Biochemist: Which surface does this antibody Fv cover on its target, a viral helix-turn-helix DNA binding domain protein?

The target sequence: MSDHQRTLRTVAEANGWTRRVESPWSWWSESYVRETGGQSERIHLRWRQGRLTDVAAYNHIGVIVVPKRAKVREVRELLESARE

The starting heavy and light chains: VH: EVQLVQSGAEVKKPGSSVKVSCKASGGRFRFSNFSWVRQAPGQGLEWMGVIVPLFDATNYAQKFQGRVTITADESTSTAYMELSSLRSEDTAVYYCARTSLVVIFENVRTYWGQGTLVTVSS VL: NFMLTQPHSVSESPGKTVTISCTRSSGSIGDNYVQWYQQRPGSAPTTVIYDNSRRPSGVPDRFSGSIDSSSNSASLTISGLKTEDEADYYCQSSDPTEPVYVFGGGTKLTVL

This is the structural model for those sequences.
């Protein structure tokens, strides 16, 4: 597990995200889910050899975007974003 | 309140390009998804693509790959969709649609612009 | 890619209940949240259901959404039909592994 993956996990937990490990058959390595007042958010991450290769951000209101060139810094920003 | 105001209707010739703007107010522009969806006369909704300003990342429907370019300007809170090599079948109402990348309030939803009619005719 | 299939039209009388189906061709309906949009003639679409079953603020509780994993489908149910409910309705879902967003073909609801 890379320093980046460890950092994102720590940030996610500090900000109310619950980690889920995906099955070995999944394209995704892990996902993070956060619930607020009956709404949910989900972020899917794929790690390959310690490198973040794919991200999908999903929220409860619809359109899913998979940023092909997402970086750890931007994922951290998203995980740290406020819940109101 | 979140509002999306699109640029006005356009009449274009085949082979030309059109660029539609979508000015966003309210919410946080950076933490939003902006999709472009079109609707030909009498037809259903057709997703064209999306931009996420946070990641400066785009994804396009395969049908439009190579003809569509979606951009965002955070300084003006404006998303753009440009469609090139226009054909008569591109005549449609073009909508921008915005969702929060991050849930902030219980009433978060997809917000739609008013639509922009693009007519492609000789 | 996957498809979302809706009936072309449905109709029902005021005060009655209607259900509009949305069947997903591949991938699990339950793993990819479903939204429902209402579009009245000449207007932009608006969200009536998100995250399978939740209502945005201001949407009447007579609108409800559900998922049926056995048929791989979602449903929009409108009870106590009013003439103002006459509109086109679209389901929408996604696939984060093949990053596509898909609308159903749309259902024209007529309130007679």
């Amino acid at each position: 597990m890379s320093d980046h993956q460890r950092t994102l996990r720590t940030v996610a937990e500090a900000n109310g995200w619950t980690r889920r490990v995906e099955s070995p058959w999944s394209w995704w390595s892990e996902s993070y889910v956060r619930e607020t007042g009956g709404q949910s958010e989900r972020i899917h991450l794929r790690w390959r050899q310690g490198r973040l290769t794919d991200v999908a951000a999903y929220n409860h209101i619809g359109v899913i975007v998979v940023p092909k060139r997402a970086k750890v810094r931007e994922v951290r920003e998203l995980l740290e974003s406020a819940r109101e | 309140e979140v509002q999306l105001v699109q640029s006005g209707a356009e009449v274009k010739k085949p082979g030309s390009s059109v660029k539609v703007s979508c000015k966003a107010s309210g919410g946080r522009f950076r933490f939003s998804n902006f999709s472009w969806v079109r609707q030909a006369p009498g037809q259903g909704l057709e997703w064209m693509g999306v931009i996420v300003p946070l990641f400066d990342a785009t994804n396009y429907a395969q049908k439009f790959q190579g003809r569509v370019t979606i951009t965002a300007d955070e300084s003006t809170s404006t998303a753009y969709m440009e469609l090139s090599s226009l054909r008569s079948e591109d005549t449609a109402v073009y909508y921008c649609a915005r969702t929060s990348l991050v849930v902030i309030f219980e009433n978060v939803r997809t917000y739609w612009g008013q639509g922009t009619l693009v007519t492609v005719s000789s | 890619n996957f498809m979302l299939t809706q009936p072309h039209s449905v109709s029902e009388s005021p005060g009655k209940t209607v259900t509009i189906s949305c069947t997903r061709s591949s991938g699990s309906i339950g793993d990819n949240y479903v939204q429902w949009y209402q579009q009245r003639p000449g207007s932009a679409p608006t969200t009536v259901i998100y995250d399978n079953s939740r209502r945005p603020s201001g949407v009447p509780d007579r609108f409800s959404g559900s998922i049926d994993s056995s048929s791989n489908s979602a449903s929009l149910t409108i009870s106590g039909l009013k003439t103002e409910d006459e509109a086109d309705y679209y389901c929408q879902s996604s696939d984060p592994t093949e990053p596509v967003y898909v609308f159903g073909g749309g259902t024209k609801l007529t309130v007679l």

Structural biologist: It covers a largely hydrophobic loop from Asn59 to Pro67, a helix bearing Glu74, Glu77 and Leu78, strand residues Gln39 and Glu41, and the tail ending at Glu84. Numbering is sequential along each chain, and antibody residues are marked heavy or light. All structures and binding changes here are computational predictions, not observations.

Biochemist: What comes of combining heavy serine 35 to methionine, heavy isoleucine 104 to aspartate and light tyrosine 33 to serine?

Structural biologist: The combination is predicted to be advantageous and becomes the best design so far. In CDR-L1, light Tyr33 lies against target Tyr58, whereas the smaller serine hydrogen-bonds to the His60 backbone and touches Ile61. Heavy position 35 makes no lasting target contact either way, and heavy Asp104 puts a negative charge beside target Glu84, normally a liability. No single mutation can take the credit.

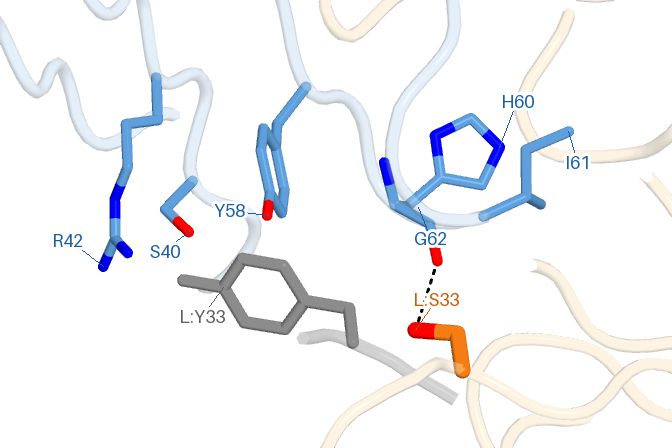
Light tyrosine 33 to serine, with the old side chain gray, the new one orange, and target residues including Tyr58, His60 and Ile61 blue. Throughout, dashed lines are the polar contacts of just the one model drawn; the text goes by what most predictions agree on, which may be fewer bonds.

Biochemist: On that background, what about heavy leucine 54 to phenylalanine, alanine 57 to tyrosine and phenylalanine 105 to tryptophan?

Structural biologist: Predicted affinity is far lower. Beforehand, heavy Leu54 rests on the target helix, heavy Ala57 on Val65 and Pro67, and heavy Phe105 on Thr36 and Gly37. All three grow, so crowding is plausible, but the variant cannot be placed reliably on the target.

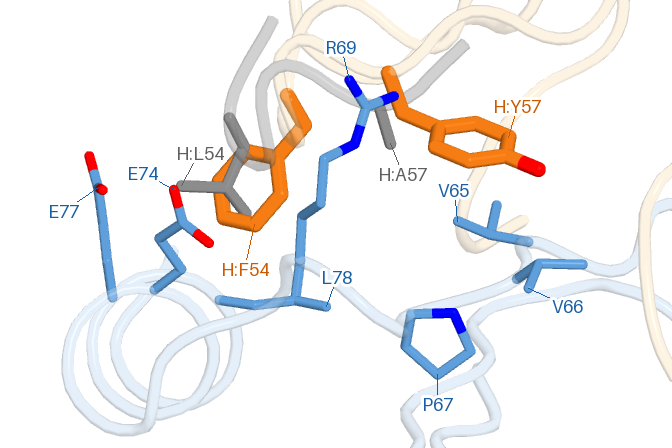
Heavy leucine 54 to phenylalanine and alanine 57 to tyrosine, near target Val65, Pro67, Glu74 and Leu78.

Biochemist: And heavy leucine 54 to asparagine alone?

Structural biologist: That brings a large predicted loss. This CDR-H2 leucine contacts target Glu74, Glu77 and Leu78; with asparagine, the binding arrangement is uncertain. Leucine probably suits Leu78 and the glutamates' nonpolar stems better than a polar amide does.

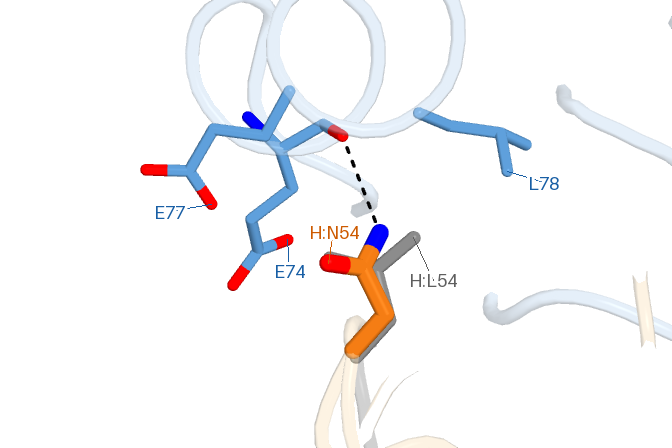
Heavy leucine 54 to asparagine, beside target Glu74, Glu77 and Leu78.

Biochemist: How does heavy arginine 28 to leucine fare?

Structural biologist: The variant is expected to be a weaker binder. From CDR-H1, the arginine forms a salt bridge with target Glu84 and a hydrogen bond to the Ala82 backbone. Leucine can supply neither and keeps no stable contact. Heavy Asp104 also leaves its close approach to Glu84, apparently without compensating.

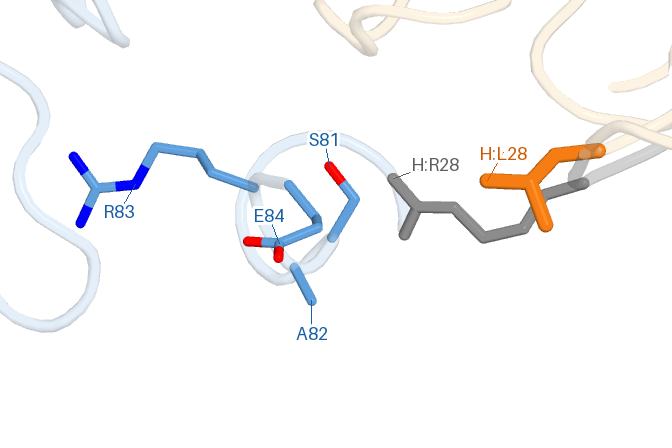
Heavy arginine 28 to leucine, with target Ser81 through Glu84.

Biochemist: Suppose heavy arginine 28 to isoleucine comes with heavy alanine 57 to valine and light proline 96 to leucine?

Structural biologist: Together they are predicted to be damaging. Heavy Ile28 lets go of the target's tail, and heavy Val57 only grazes Val66, where alanine meets Val65 and Pro67. Light Leu96 sits against target Val63 more fully than proline does, but the individual effects cannot be separated.

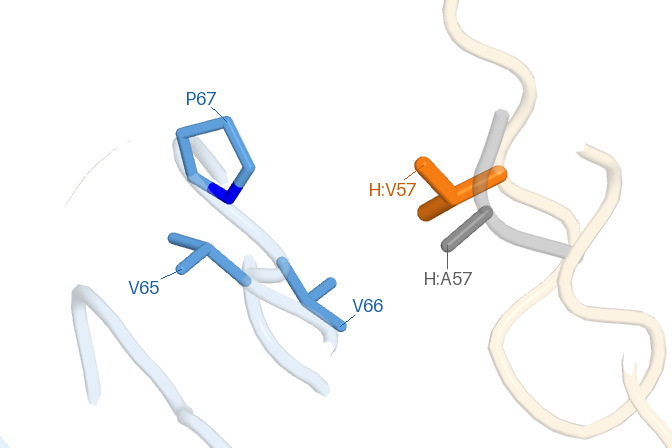
Heavy alanine 57 to valine, beside target Val65, Val66 and Pro67.

Biochemist: What does heavy arginine 28 to phenylalanine do?

Structural biologist: It is predicted to destabilize the complex greatly. The ring cannot reproduce arginine's polar bonds to target Ala82 and Glu84. Without a dependable structure, why it fares worse than leucine remains unclear.

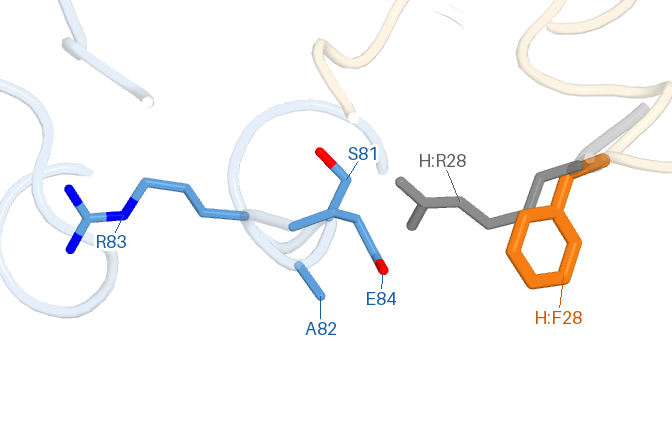
Heavy arginine 28 to phenylalanine, near target Ala82, Arg83 and Glu84.

Biochemist: In CDR-H3, what about heavy leucine 101 to glutamine?

Structural biologist: A much weaker binder is expected. The leucine nestles against target Ile64 and Leu78, bridging loop and helix. Glutamine's contacts are unresolved, but burying an amide between those hydrophobic residues would likely be costly.

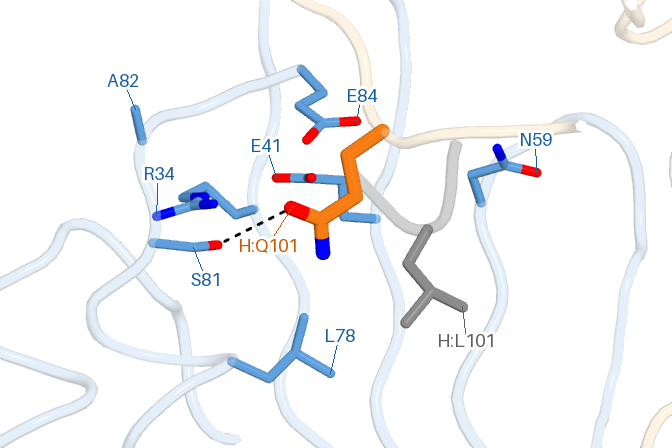
Heavy leucine 101 to glutamine, with target Asn59, Leu78 and Ser81.

Biochemist: And light tyrosine 101 to tryptophan?

Structural biologist: Predicted affinity is lower. This CDR-L3 tyrosine hydrogen-bonds to the backbone of target Val63, while tryptophan merely brushes Ile61 and Val63. Heavy Leu101 also loses contact with Ile64. The larger ring seems to fit less well, despite new hydrogen bonds elsewhere.

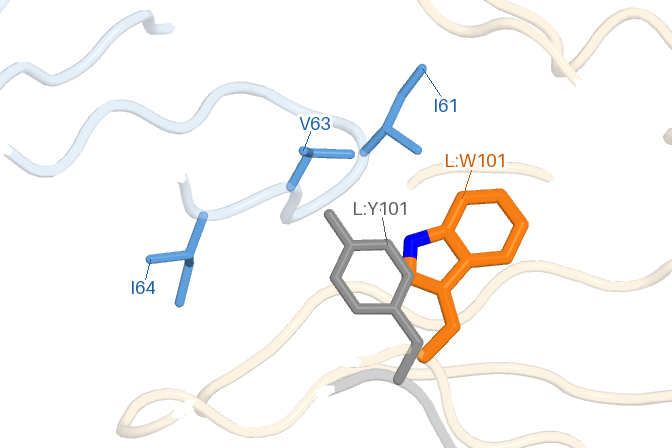
Light tyrosine 101 to tryptophan, beside target Ile61, Val63 and Ile64.

Biochemist: What happens with heavy valine 102 to arginine?

Structural biologist: It is predicted to be tolerated, with binding about unchanged, and is not carried forward. Valine touches target Glu41; arginine forms a salt bridge with it and a hydrogen bond to Ser81. However, it approaches the target's positive Arg34, and heavy Arg28 and light Ser33 lose their hydrogen bonds to the target backbone. These effects may cancel.

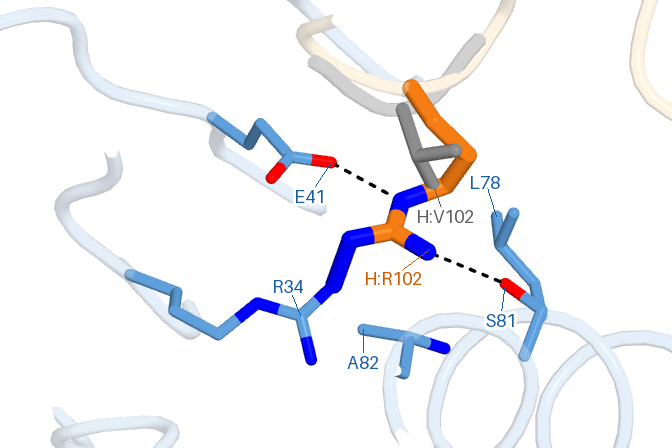
Heavy valine 102 to arginine, among target Arg34, Glu41 and Ser81.

Biochemist: How about heavy serine 100 to glutamine, heavy valine 108 to glutamine and light tyrosine 50 to glycine?

Structural biologist: That set is predicted to be severely damaging. Beforehand, heavy Ser100 and Val108 make backbone hydrogen bonds to target Asn59 and His60, respectively, and light Tyr50, a framework residue, leans on His60. Removing that ring could leave the histidine unsupported, but no trustworthy complex emerges, and any of the three could be responsible.

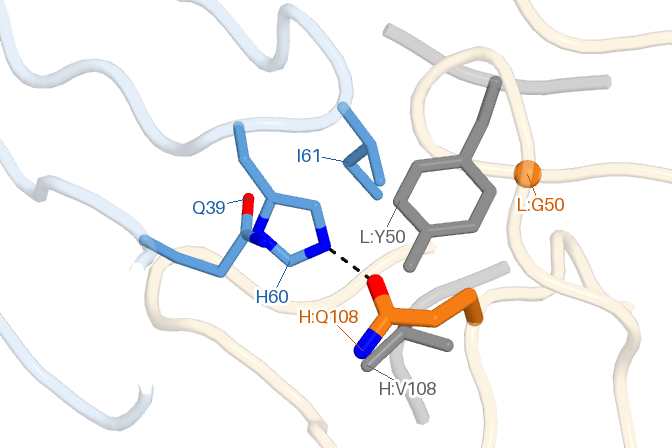
Heavy valine 108 to glutamine and light tyrosine 50 to glycine, near target Gln39, His60 and Ile61.

Biochemist: What follows from heavy phenylalanine 55 to tyrosine?

Structural biologist: A large predicted loss. The CDR-H2 phenylalanine sits among target Val55, Pro67, Glu74 and Leu78. Tyrosine adds only a hydroxyl, but this mostly nonpolar pocket may offer it neither room nor a partner. That is inference, as the variant's placement is uncertain.

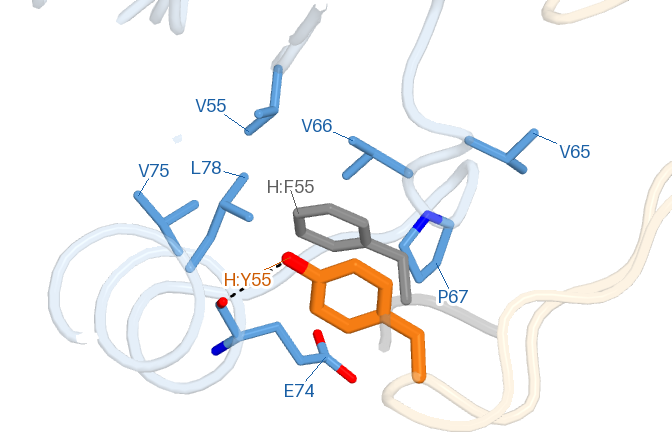
Heavy phenylalanine 55 to tyrosine, among target Val55, Pro67, Glu74 and Leu78.

Biochemist: And heavy phenylalanine 55 to valine?

Structural biologist: Predicted affinity is again far lower, with no reliable structure. Valine is hydrophobic but probably too short to span target Pro67 to Leu78. Taken with tyrosine, it suggests that both shape and nonpolar character matter here.

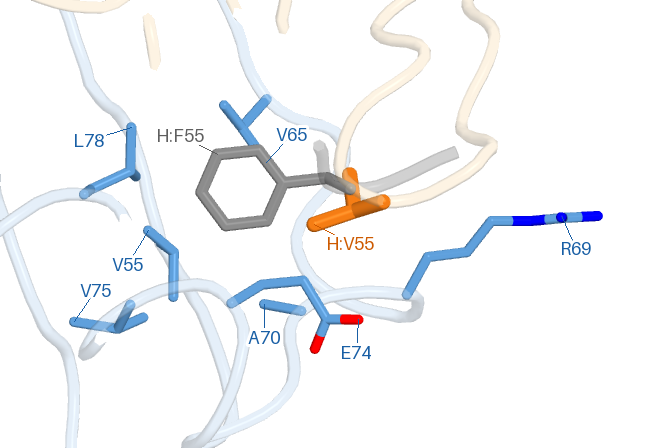
Heavy phenylalanine 55 to valine, with target Val55, Glu74 and Leu78.

Biochemist: Where does heavy valine 108 to serine land?

Structural biologist: It is expected to be a stronger binder and is now the best design so far. Valine's backbone hydrogen bond to target His60 gives way to glancing contacts with Gln39 and His60. Heavy Val102 also loses contact with target Glu41, and light Tyr101 its bond to Val63. The contacts do not explain the predicted gain.

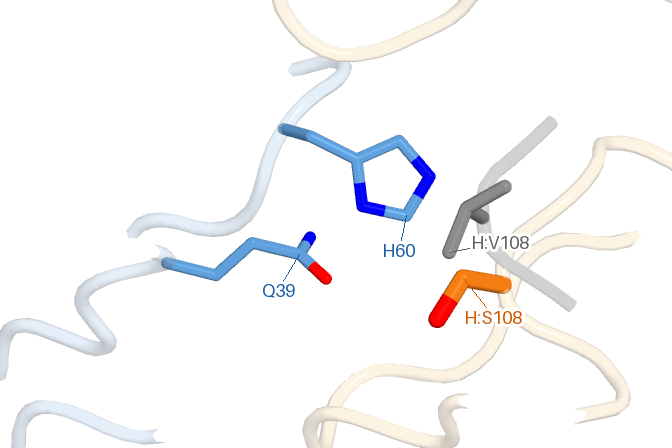
Heavy valine 108 to serine, beside target Gln39 and His60.

Biochemist: With that serine kept, what about heavy arginine 28 to tryptophan, arginine 30 to glycine and leucine 54 to isoleucine?

Structural biologist: They are predicted to destabilize the complex sharply. In the best design so far, heavy Arg28 bonds to the target's Ala82 backbone, heavy Arg30 pairs with Glu77, and heavy Leu54 lies along the helix. Glycine cannot make that salt bridge, and isoleucine branches nearer the backbone than leucine. The new contacts are uncertain, and the blame cannot be divided.

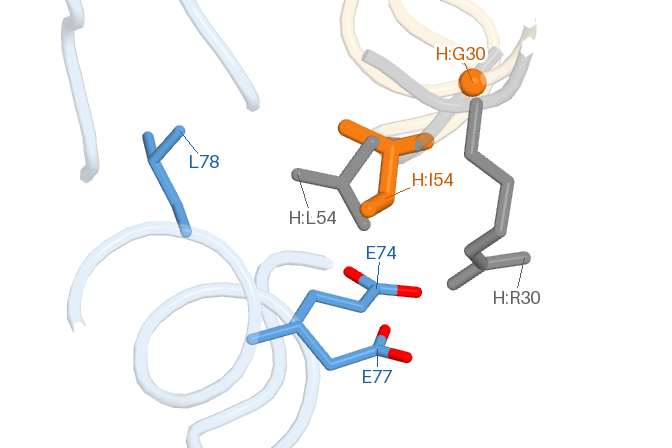
Heavy leucine 54 to isoleucine and arginine 30 to glycine, overlaid on the earlier design's pose near target Glu74, Glu77 and Leu78.

Biochemist: What does heavy threonine 99 to phenylalanine do?

Structural biologist: It gives a large predicted gain and is kept. Both side chains contact target Ile61 from CDR-H3, but a broad nonpolar ring plausibly covers the isoleucine better. Meanwhile, heavy Val50 picks up target Val65, heavy Ala57 picks up Val65 and Val66, and heavy Leu54 loses Glu74, so a shift in seating may contribute.

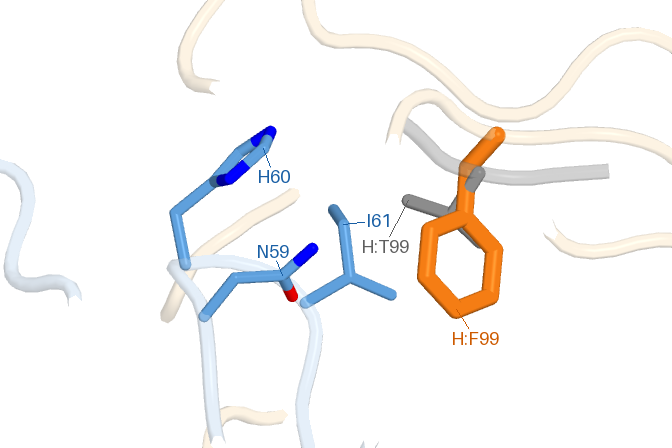
Heavy threonine 99 to phenylalanine, beside target Asn59, His60 and Ile61.

Biochemist: Which design ranks highest overall?

Structural biologist: That one, with predicted affinity far higher than the start. It carries heavy Met35, Phe99, Asp104 and Ser108, plus light Ser33.

Its sequences: VH: EVQLVQSGAEVKKPGSSVKVSCKASGGRFRFSNFMWVRQAPGQGLEWMGVIVPLFDATNYAQKFQGRVTITADESTSTAYMELSSLRSEDTAVYYCARFSLVVDFENSRTYWGQGTLVTVSS VL: NFMLTQPHSVSESPGKTVTISCTRSSGSIGDNSVQWYQQRPGSAPTTVIYDNSRRPSGVPDRFSGSIDSSSNSASLTISGLKTEDEADYYCQSSDPTEPVYVFGGGTKLTVL

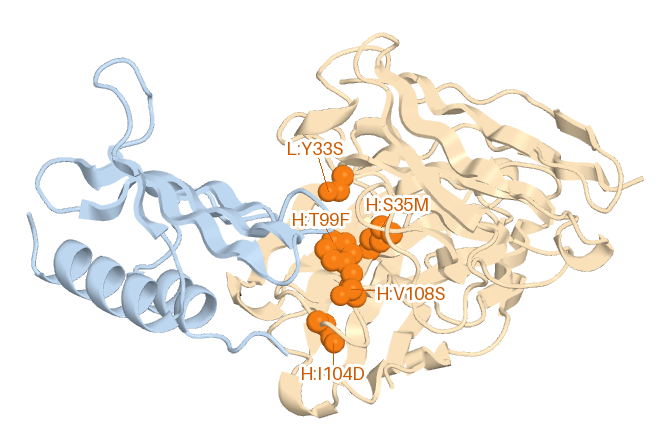
The whole final complex, with the target pale blue, the binder pale orange and side chains that differ from the start as orange spheres.

Biochemist: So what does this target want from a binder?

Structural biologist: The predictions favor well-fitted hydrophobic side chains on its loop and helix: heavy Phe99 on Ile61, heavy Leu101 between Ile64 and Leu78, heavy Phe55 between Pro67 and Leu78, and heavy Leu54 on the helix. Around these, they favor heavy Arg28 at the tail by Ala82 and Glu84, light Tyr101 by Val63, and serine over valine at heavy 108. Heavy Arg30 pairs with target Glu77 and light Tyr50 supports His60, though neither is varied alone.

They argue against polar amides at heavy 54 and 101, a hydroxyl or a much smaller side chain at heavy 55, hydrophobic replacements at heavy 28, and tryptophan at light 101. An added salt bridge need not raise predicted affinity when the target has a like charge nearby.